The target was a DUF4279 domain-containing protein from Actinomadura, and the sequence used may represent a single domain. Its binding site spanned several strands and the loops around them.

Target sequence: MSSYYQIFLRAPEVGERLLSDIAGAAGVELSSSSTSGGGIDFAGGADTVKVQVELSHEFDDDYGIPFSQYPVVVTVIDLERSAAREEVLARDVFNKLAEAGIYSMLFVHDLSVLIDRADP

Starting minibinder, 79 residues: SEKEKIAEEIFEKVDEIMIAPQDKDKLEELKDLLEEYDSLGGGIDEKILDEMDDAIIEPDIIPSFLMKLYFKVLRAYEQ

Structure prediction before any mutation:
Amino acid sequence: MSSYYQIFLRAPEVGERLLSDIAGAAGVELSSSSTSGGGIDFAGGADTVKVQVELSHEFDDDYGIPFSQYPVVVTVIDLERSAAREEVLARDVFNKLAEAGIYSMLFVHDLSVLIDRADP
Amino acid sequence: SEKEKIAEEIFEKVDEIMIAPQDKDKLEELKDLLEEYDSLGGGIDEKILDEMDDAIIEPDIIPSFLMKLYFKVLRAYEQ
């Protein structure tokens, strides 16, 4: 049974710095998505990982997690769907983004479990 | 049970959509699974089915509603 890990974040500016930091943290190159109306703004991947970025998600606050205060969501997808490896990949991305020191972030499992958080 | 087997097919279809580029055939298959799940008492919100119709018209890589849908079904499945 699949599970999902996401990073919800608030950036001082939504632009090239944020996208560069996400790309660097995940080890991928991000390309703008050609889709409209569906919410995914950028995506990228490497051999074992796909990353998707939504710059203004529509999740309501739930489970005591204030999703609406963190407009950007980064979804990290293990391409072989190993939950343990996906968590390691997503946590590595979270940690690297935290090192930038400018993002307020929530590390969330299955949209219901707040695993960790970081503030500048 | 038949409802639980359909839920498992829903999980697999969402995973396929999330890994691969969106196409209308996979989204239509997911909608069919959701309608079957609902007919078995799964309780799929009408808004979710409307969002499926919108996604099929304008396919996306990963629509935000797919994550909400996935975890709604998963939480019911685990009960």

At the start, binder helix 1 lay against target residues including Y4, I77 and R81, while helix 4 reached Y4, E54, F59, Y63, D110 and L111. The binder loop preceding helix 4 met target T35, beside a glycine-rich stretch.

All structures and effects on binding were computed, not measured. Each step was made from, and compared with, the best design up to that point, termed the template.

## Step 1: I62S + L74K

I62S + L74K produced a large predicted gain and became the template. Binder I62 had only grazed target G38, whereas serine hydrogen-bonded to target E54. On helix 4, K74 preserved the leucine's contact with target M1 and added a salt bridge to target D110. Each substitution gave a carboxylate a polar partner, but their contributions were not separated.

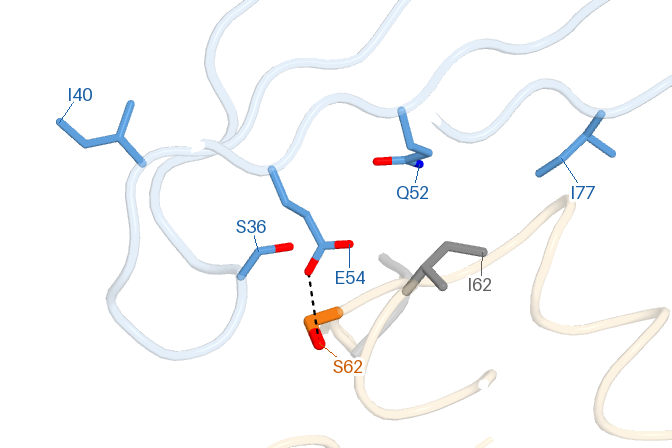
I62S near target I40, Q52 and E54, with the old side chain in gray, the new one in orange and target residues in blue. Here and below, any dashes link polar atoms that lie close in one sampled model; the discussion ignores those that don't recur across predictions.

## Step 2: D15E

Predicted affinity decreased with D15E, which was not retained. On helix 1, aspartate had hydrogen-bonded to target S2 and Y4 and paired with target R81. Glutamate engaged only S2, suggesting that the extra methylene put the same charge in a less useful place.

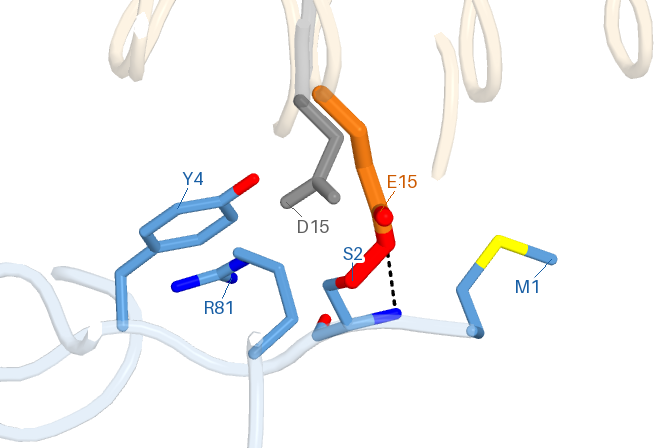
D15E with target M1, S2, Y4 and R81.

## Step 3: E58Q + I61Q

The modelled interaction got weaker with E58Q + I61Q, and the template was unchanged. Binder loop residue 58 lost its charge and moved from target T35 to S36. Q61 merely brushed target I40, replacing an isoleucine with no stable partner. Binder I19 also lost target L79, although M18 gained a backbone hydrogen bond to target K50, so no single cause stood out.

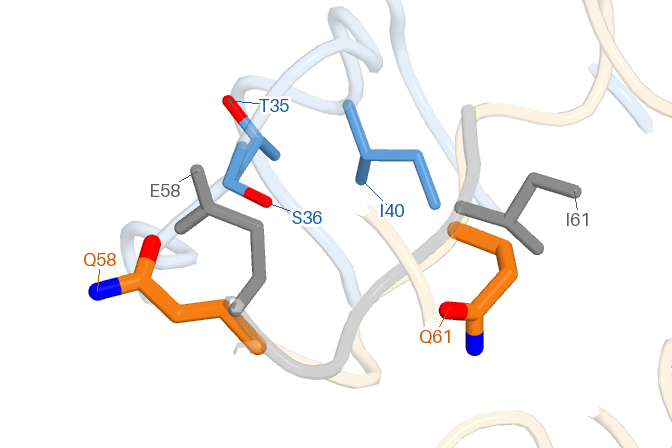
E58Q + I61Q beside target T35, S36 and I40.

## Step 4: D60P

D60P increased predicted affinity and was carried forward. The aspartate had hydrogen-bonded to target S33 and touched T35. Proline instead rested against target G38 and I40, with a main-chain hydrogen bond to G39. Its ring restricts the backbone and may have shaped the binder loop to fit this glycine-rich segment, outweighing the lost salt bridge between binder D15 and target R81.

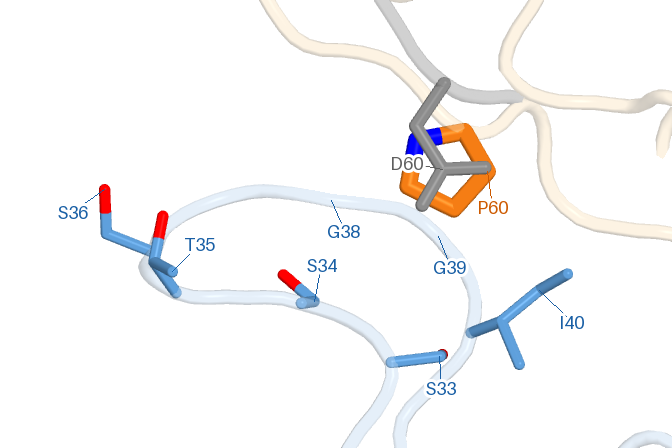
D60P beside target loop residues S33, T35, G38, G39 and I40.

## Step 5: E58D

E58D was predicted to be neutral and was not adopted. Both acidic residues lay against target G37, so this loop contact apparently tolerated a shorter side chain.

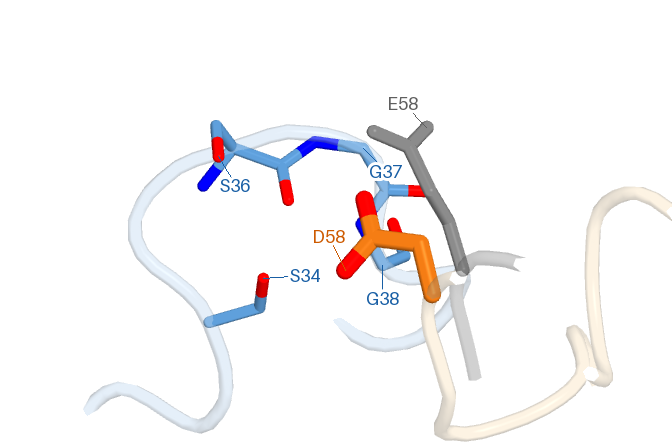
E58D near target S36, G37 and G38.

## Step 6: P63R + F65Y

P63R + F65Y caused a large predicted loss and was discarded. Binder P63, at the start of helix 4, had nestled against target I40, Q52 and E54. Arginine formed hydrogen bonds to target Q52 and T75 and a salt bridge to E54, but the binder shifted. Its P21 and P60 lost target I40, and P60 lost its bond to target G39. Residue 65 made no consistent target contact in either form, making the bulky arginine the likelier cause.

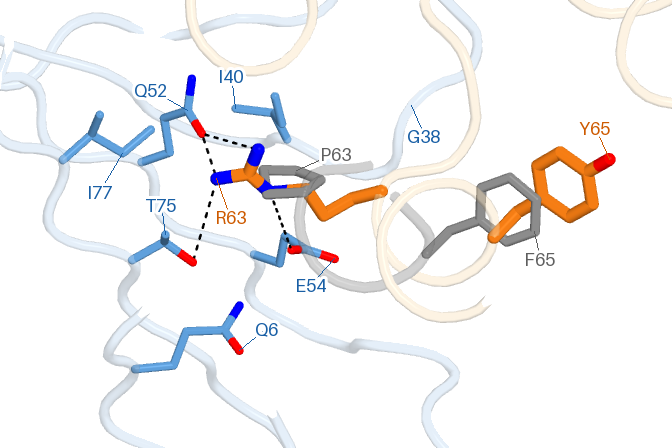
P63R + F65Y with target I40, Q52, E54 and T75.

## Step 7: R75F

Predicted affinity was essentially unchanged by R75F, and the template kept arginine. On helix 4, R75 had lain against target Y63 and hydrogen-bonded to it, whereas phenylalanine found no lasting partner. The contacts did not explain why this was tolerated.

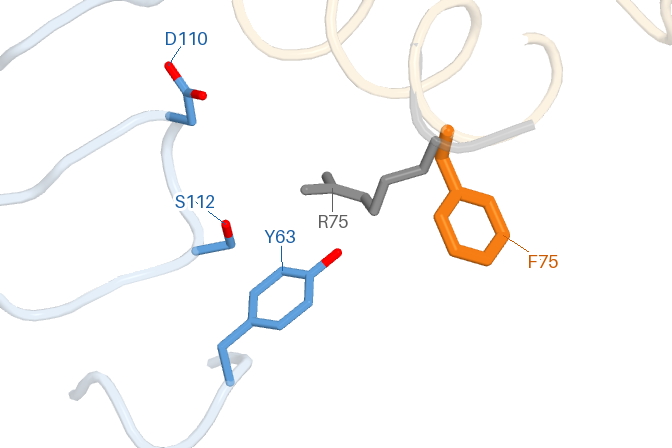
R75F near target Y63, D110 and S112.

## Step 8: P60A

With P60A, predicted affinity was lower, so proline stayed. Alanine touched target T35 instead of G38 and I40, and the main-chain bond to target G39 disappeared, although binder D15 regained its salt bridge to target R81. Alanine thus resembled the original aspartate, suggesting that proline's advantage came from its ring rather than from simply removing a charge.

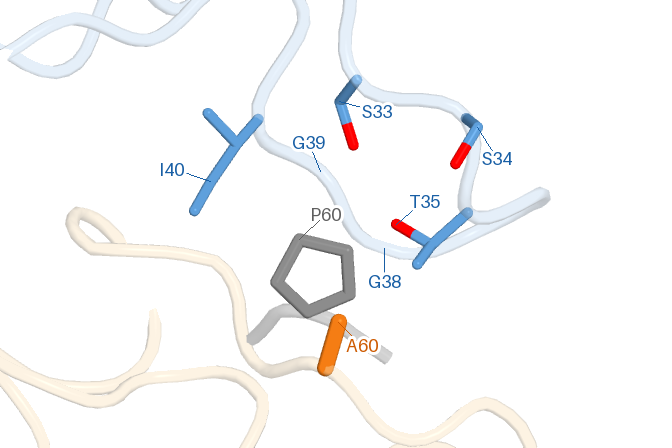
P60A with target T35, G38, G39 and I40.

## Step 9: D15S + M67L

The modelled interaction got stronger with D15S + M67L, and both entered the template. Binder residue 15 exchanged hydrogen bonds to target S2 and Y4 for hydrogen bonding to R81, which also gained a salt bridge from binder E12. On helix 4, leucine kept the methionine's contact with target Y4 and met Q6 in place of L111. Either the rearranged polar network or the fit of the branched leucine could have been responsible.

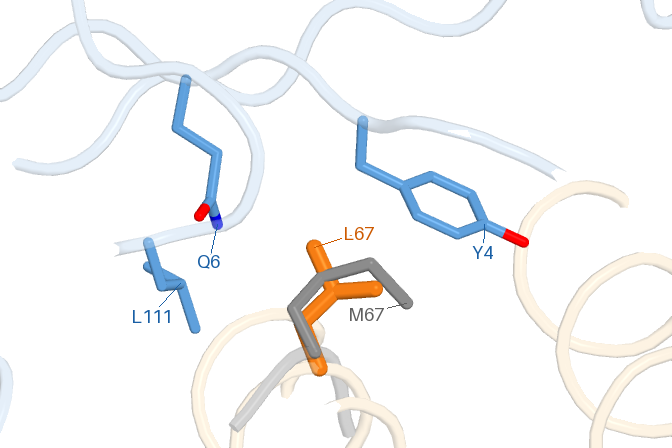
M67L among target Y4, Q6 and L111.

## Step 10: S15Q + S62N

S15Q + S62N was predicted to be deleterious, and both serines were kept. Binder Q15 hydrogen-bonded to target S2 rather than R81, much as the similarly long glutamate had. Binder N62 bonded to the backbone of target G39 rather than to E54. The larger amides seemed unable to reproduce serine's geometry, though their individual costs were unresolved.

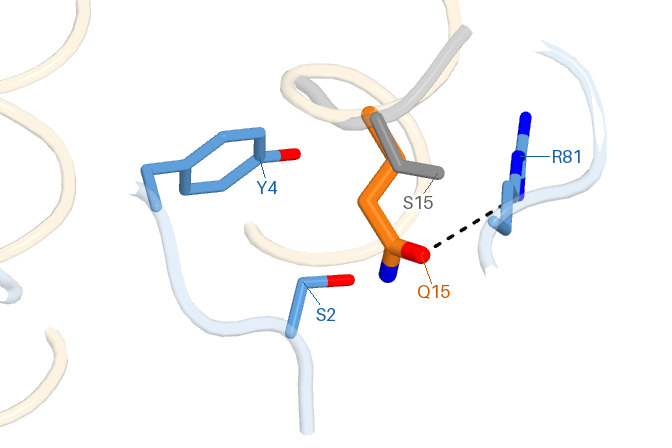
S15Q with target S2, Y4 and R81.

## Step 11: S62I + F71I

Predicted affinity decreased sharply with S62I + F71I, and the pair was dropped. Lacking a hydroxyl, binder I62 could not keep the serine's hydrogen bond to target E54, and it also lost target G39. On helix 4, I71 still met target D110 and L111 but no longer reached Y4. The salt bridge from binder E12 to target R81 disappeared too, so the disturbance extended beyond the substituted sites.

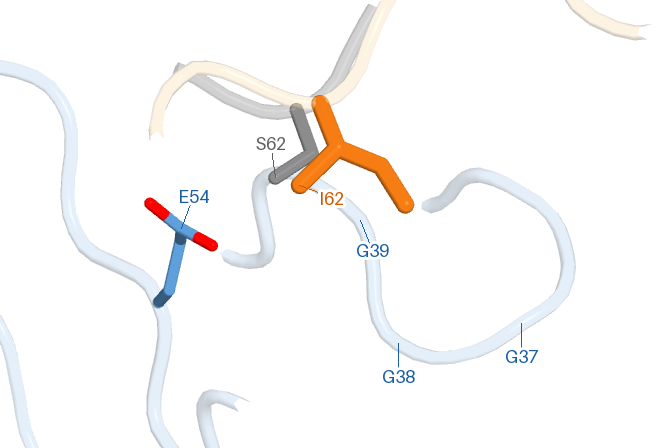
S62I near target G37, G38, G39 and E54.

## Step 12: R75K

R75K gave a predicted loss and was not kept. Arginine had hydrogen-bonded to target Y63 and the backbone of D110, while lysine only skimmed Y63. An amine may span these partners less readily than a guanidinium group. That explanation was incomplete, however, because phenylalanine had been tolerated on an earlier template, which lacked the D110 bond.

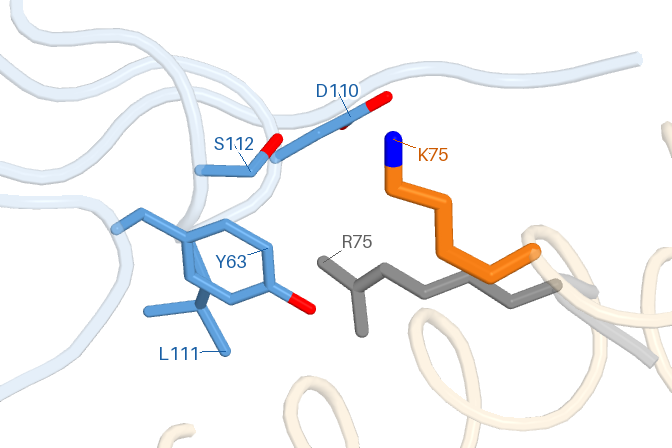
R75K with target Y63, D110 and L111.

## Step 13: I19Y + S62N

I19Y + S62N was predicted to be strongly deleterious and was rejected. In the template, I19 on helix 1 had leaned on target L79 and R81, with a backbone hydrogen bond to K50, and binder S62 had engaged target E54. The variant could not be placed reliably, leaving its contacts unknown. Because S62N had accompanied a smaller loss in step 10, crowding by the tyrosine was a plausible contributor.

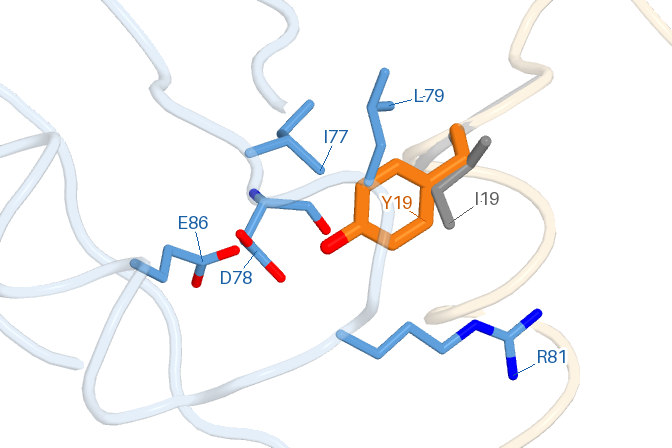
I19Y, with the variant overlaid on the template's pose, near target I77, L79 and R81.

## Step 14: M18S + P21M

Predicted affinity was much lower for M18S + P21M, and the template stood. M18 on helix 1 had covered target Y4 and I77, and binder loop residue P21 had touched target I40. The variant's binding geometry was too uncertain to assign contacts. Serine would supply less nonpolar surface, and replacing proline could loosen the loop, but neither effect was isolated.

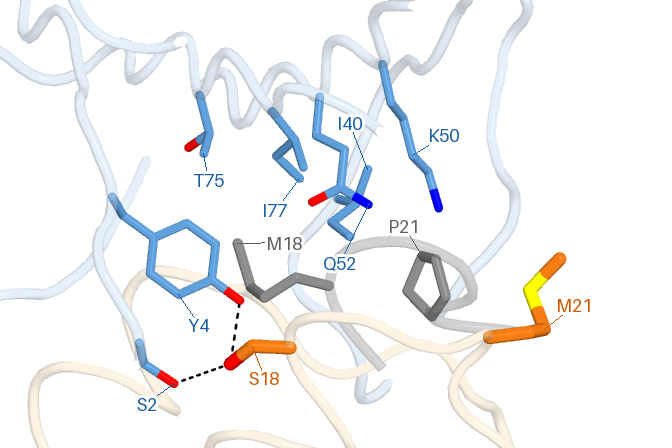
M18S + P21M with target Y4, I40, Q52 and I77.

## Step 15: F71V

F71V left the modelled interaction about as strong as before and was not adopted. Valine retained target D110 but lost Y4 and L111, and binder R75 lost its bond to the D110 backbone. Binder V14 newly contacted target Y4, perhaps compensating. This tolerance of a smaller branched residue pointed indirectly to S62I as the main liability in step 11.

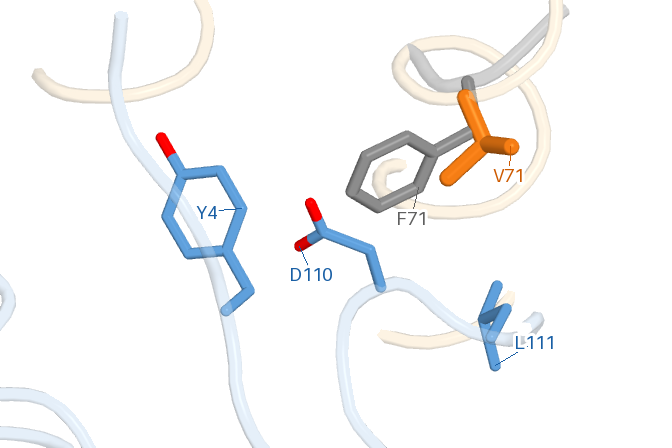
F71V beside target Y4, D110 and L111.

## Step 16: P63S

P63S decreased predicted affinity, so proline was retained. Its ring had fitted against target I40, Q52, E54 and T75, whereas serine hydrogen-bonded to Q52, E54 and T75 and lost I40. As with arginine, added polar bonds apparently could not replace a compact, rigid fit against the strands.

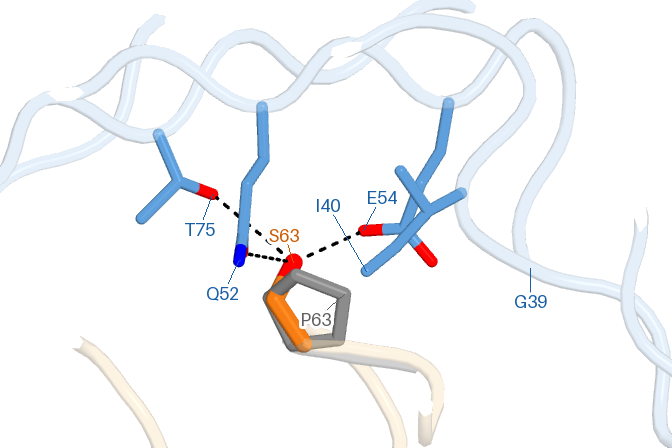
P63S among target I40, Q52, E54 and T75.

## Step 17: I19E + P60D

With I19E + P60D, the modelled interaction got weaker, and neither substitution was kept. Binder E19 preserved contacts with target K50 and L79 and formed a salt bridge to R81. Binder D60 hydrogen-bonded to the backbone of target I40 but lacked proline's main-chain bond to G39. Reversing the favorable D60P substitution could account for the result, leaving the effect of E19 uncertain.

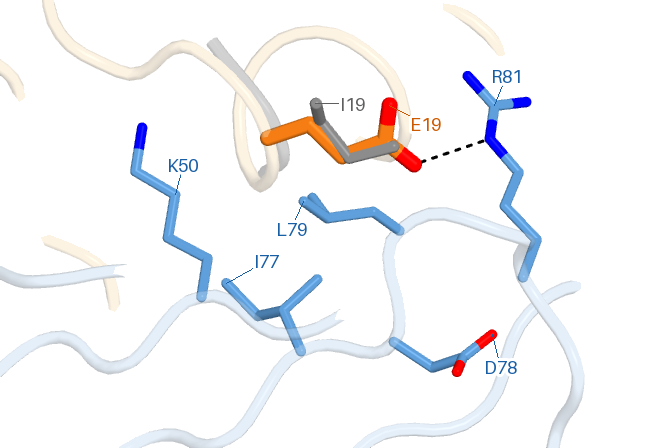
I19E near target K50, L79 and R81.

## Step 18: P59A + F65M

A predicted loss followed P59A + F65M, leaving the template unchanged. In the binder loop, the backbone of P59 had hydrogen-bonded to target T35, while alanine made only marginal contact with target G38. Greater loop flexibility was a possible cause. Residue 65 again had no stable target partner, although it could have acted within the binder.

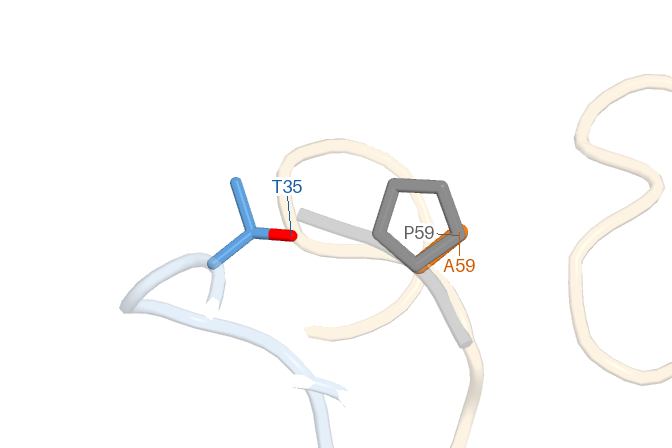
P59A beside target T35.

## Step 19: P59L + S62Y

Predicted affinity was lower with P59L + S62Y, which was set aside. The binder adopted a different pose, in which the backbone of L59 bonded to target K50 instead of T35. Binder Y62 lay across target K50, Q52 and I77, without the serine's bond to E54. The larger side chains may not have fitted the original loop arrangement.

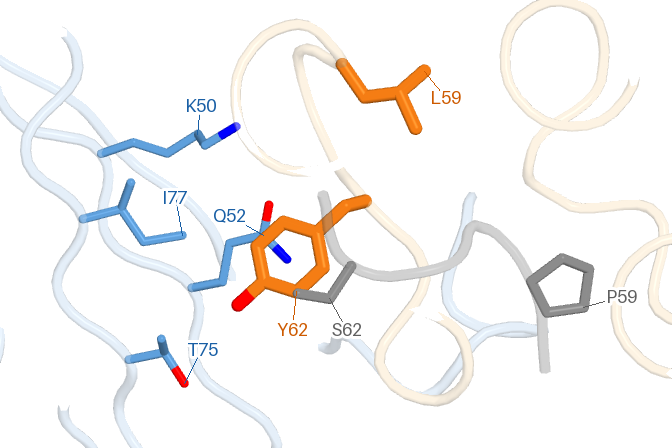
P59L + S62Y, with the previous binder overlaid on the new pose, near target K50, Q52, T75 and I77.

## Final design and interface preferences

The best design was the template from step 9. It carried D15S + D60P + I62S + M67L + L74K, and its predicted affinity was much higher than that of the start, with a confidently modelled interface.

Final sequence: SEKEKIAEEIFEKVSEIMIAPQDKDKLEELKDLLEEYDSLGGGIDEKILDEMDDAIIEPPISPSFLLKLYFKVKRAYEQ

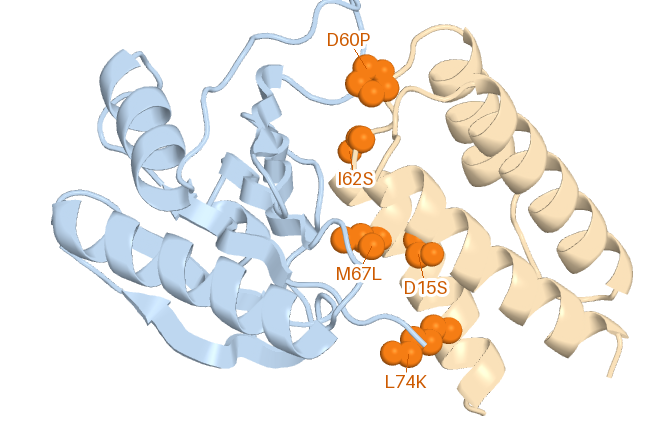
The final complex, with the target in pale blue, the binder in pale orange and side chains that differ from the start as orange spheres.

The predictions favored compact, rigid binder residues against the target's glycine-rich loop and neighboring strands. Single substitutions supported proline at binder positions 60 and 63. Paired substitutions suggested keeping P59 and a small hydrogen-bond donor, serine, at position 62 facing target E54.

On the helices, the evidence came mostly from paired substitutions. The favored helix 1 placed nonpolar M18 and I19 against target Y4, I77 and L79, with acidic E12 and small, polar S15 beside target R81. Helix 4 offered aliphatic L67 to target Y4 and Q6, and cationic K74 to target D110. Binder S64, K68 and Y70 also lined the interface but were never varied.

Binder position 58 tolerated aspartate, 71 valine, and 75 phenylalanine, although lysine at 75 was disfavored. Overall, the predictions argued against long side chains at 15, bulk at 19 or 62, a small polar residue at 18, and trading the interface prolines for additional hydrogen bonds or salt bridges.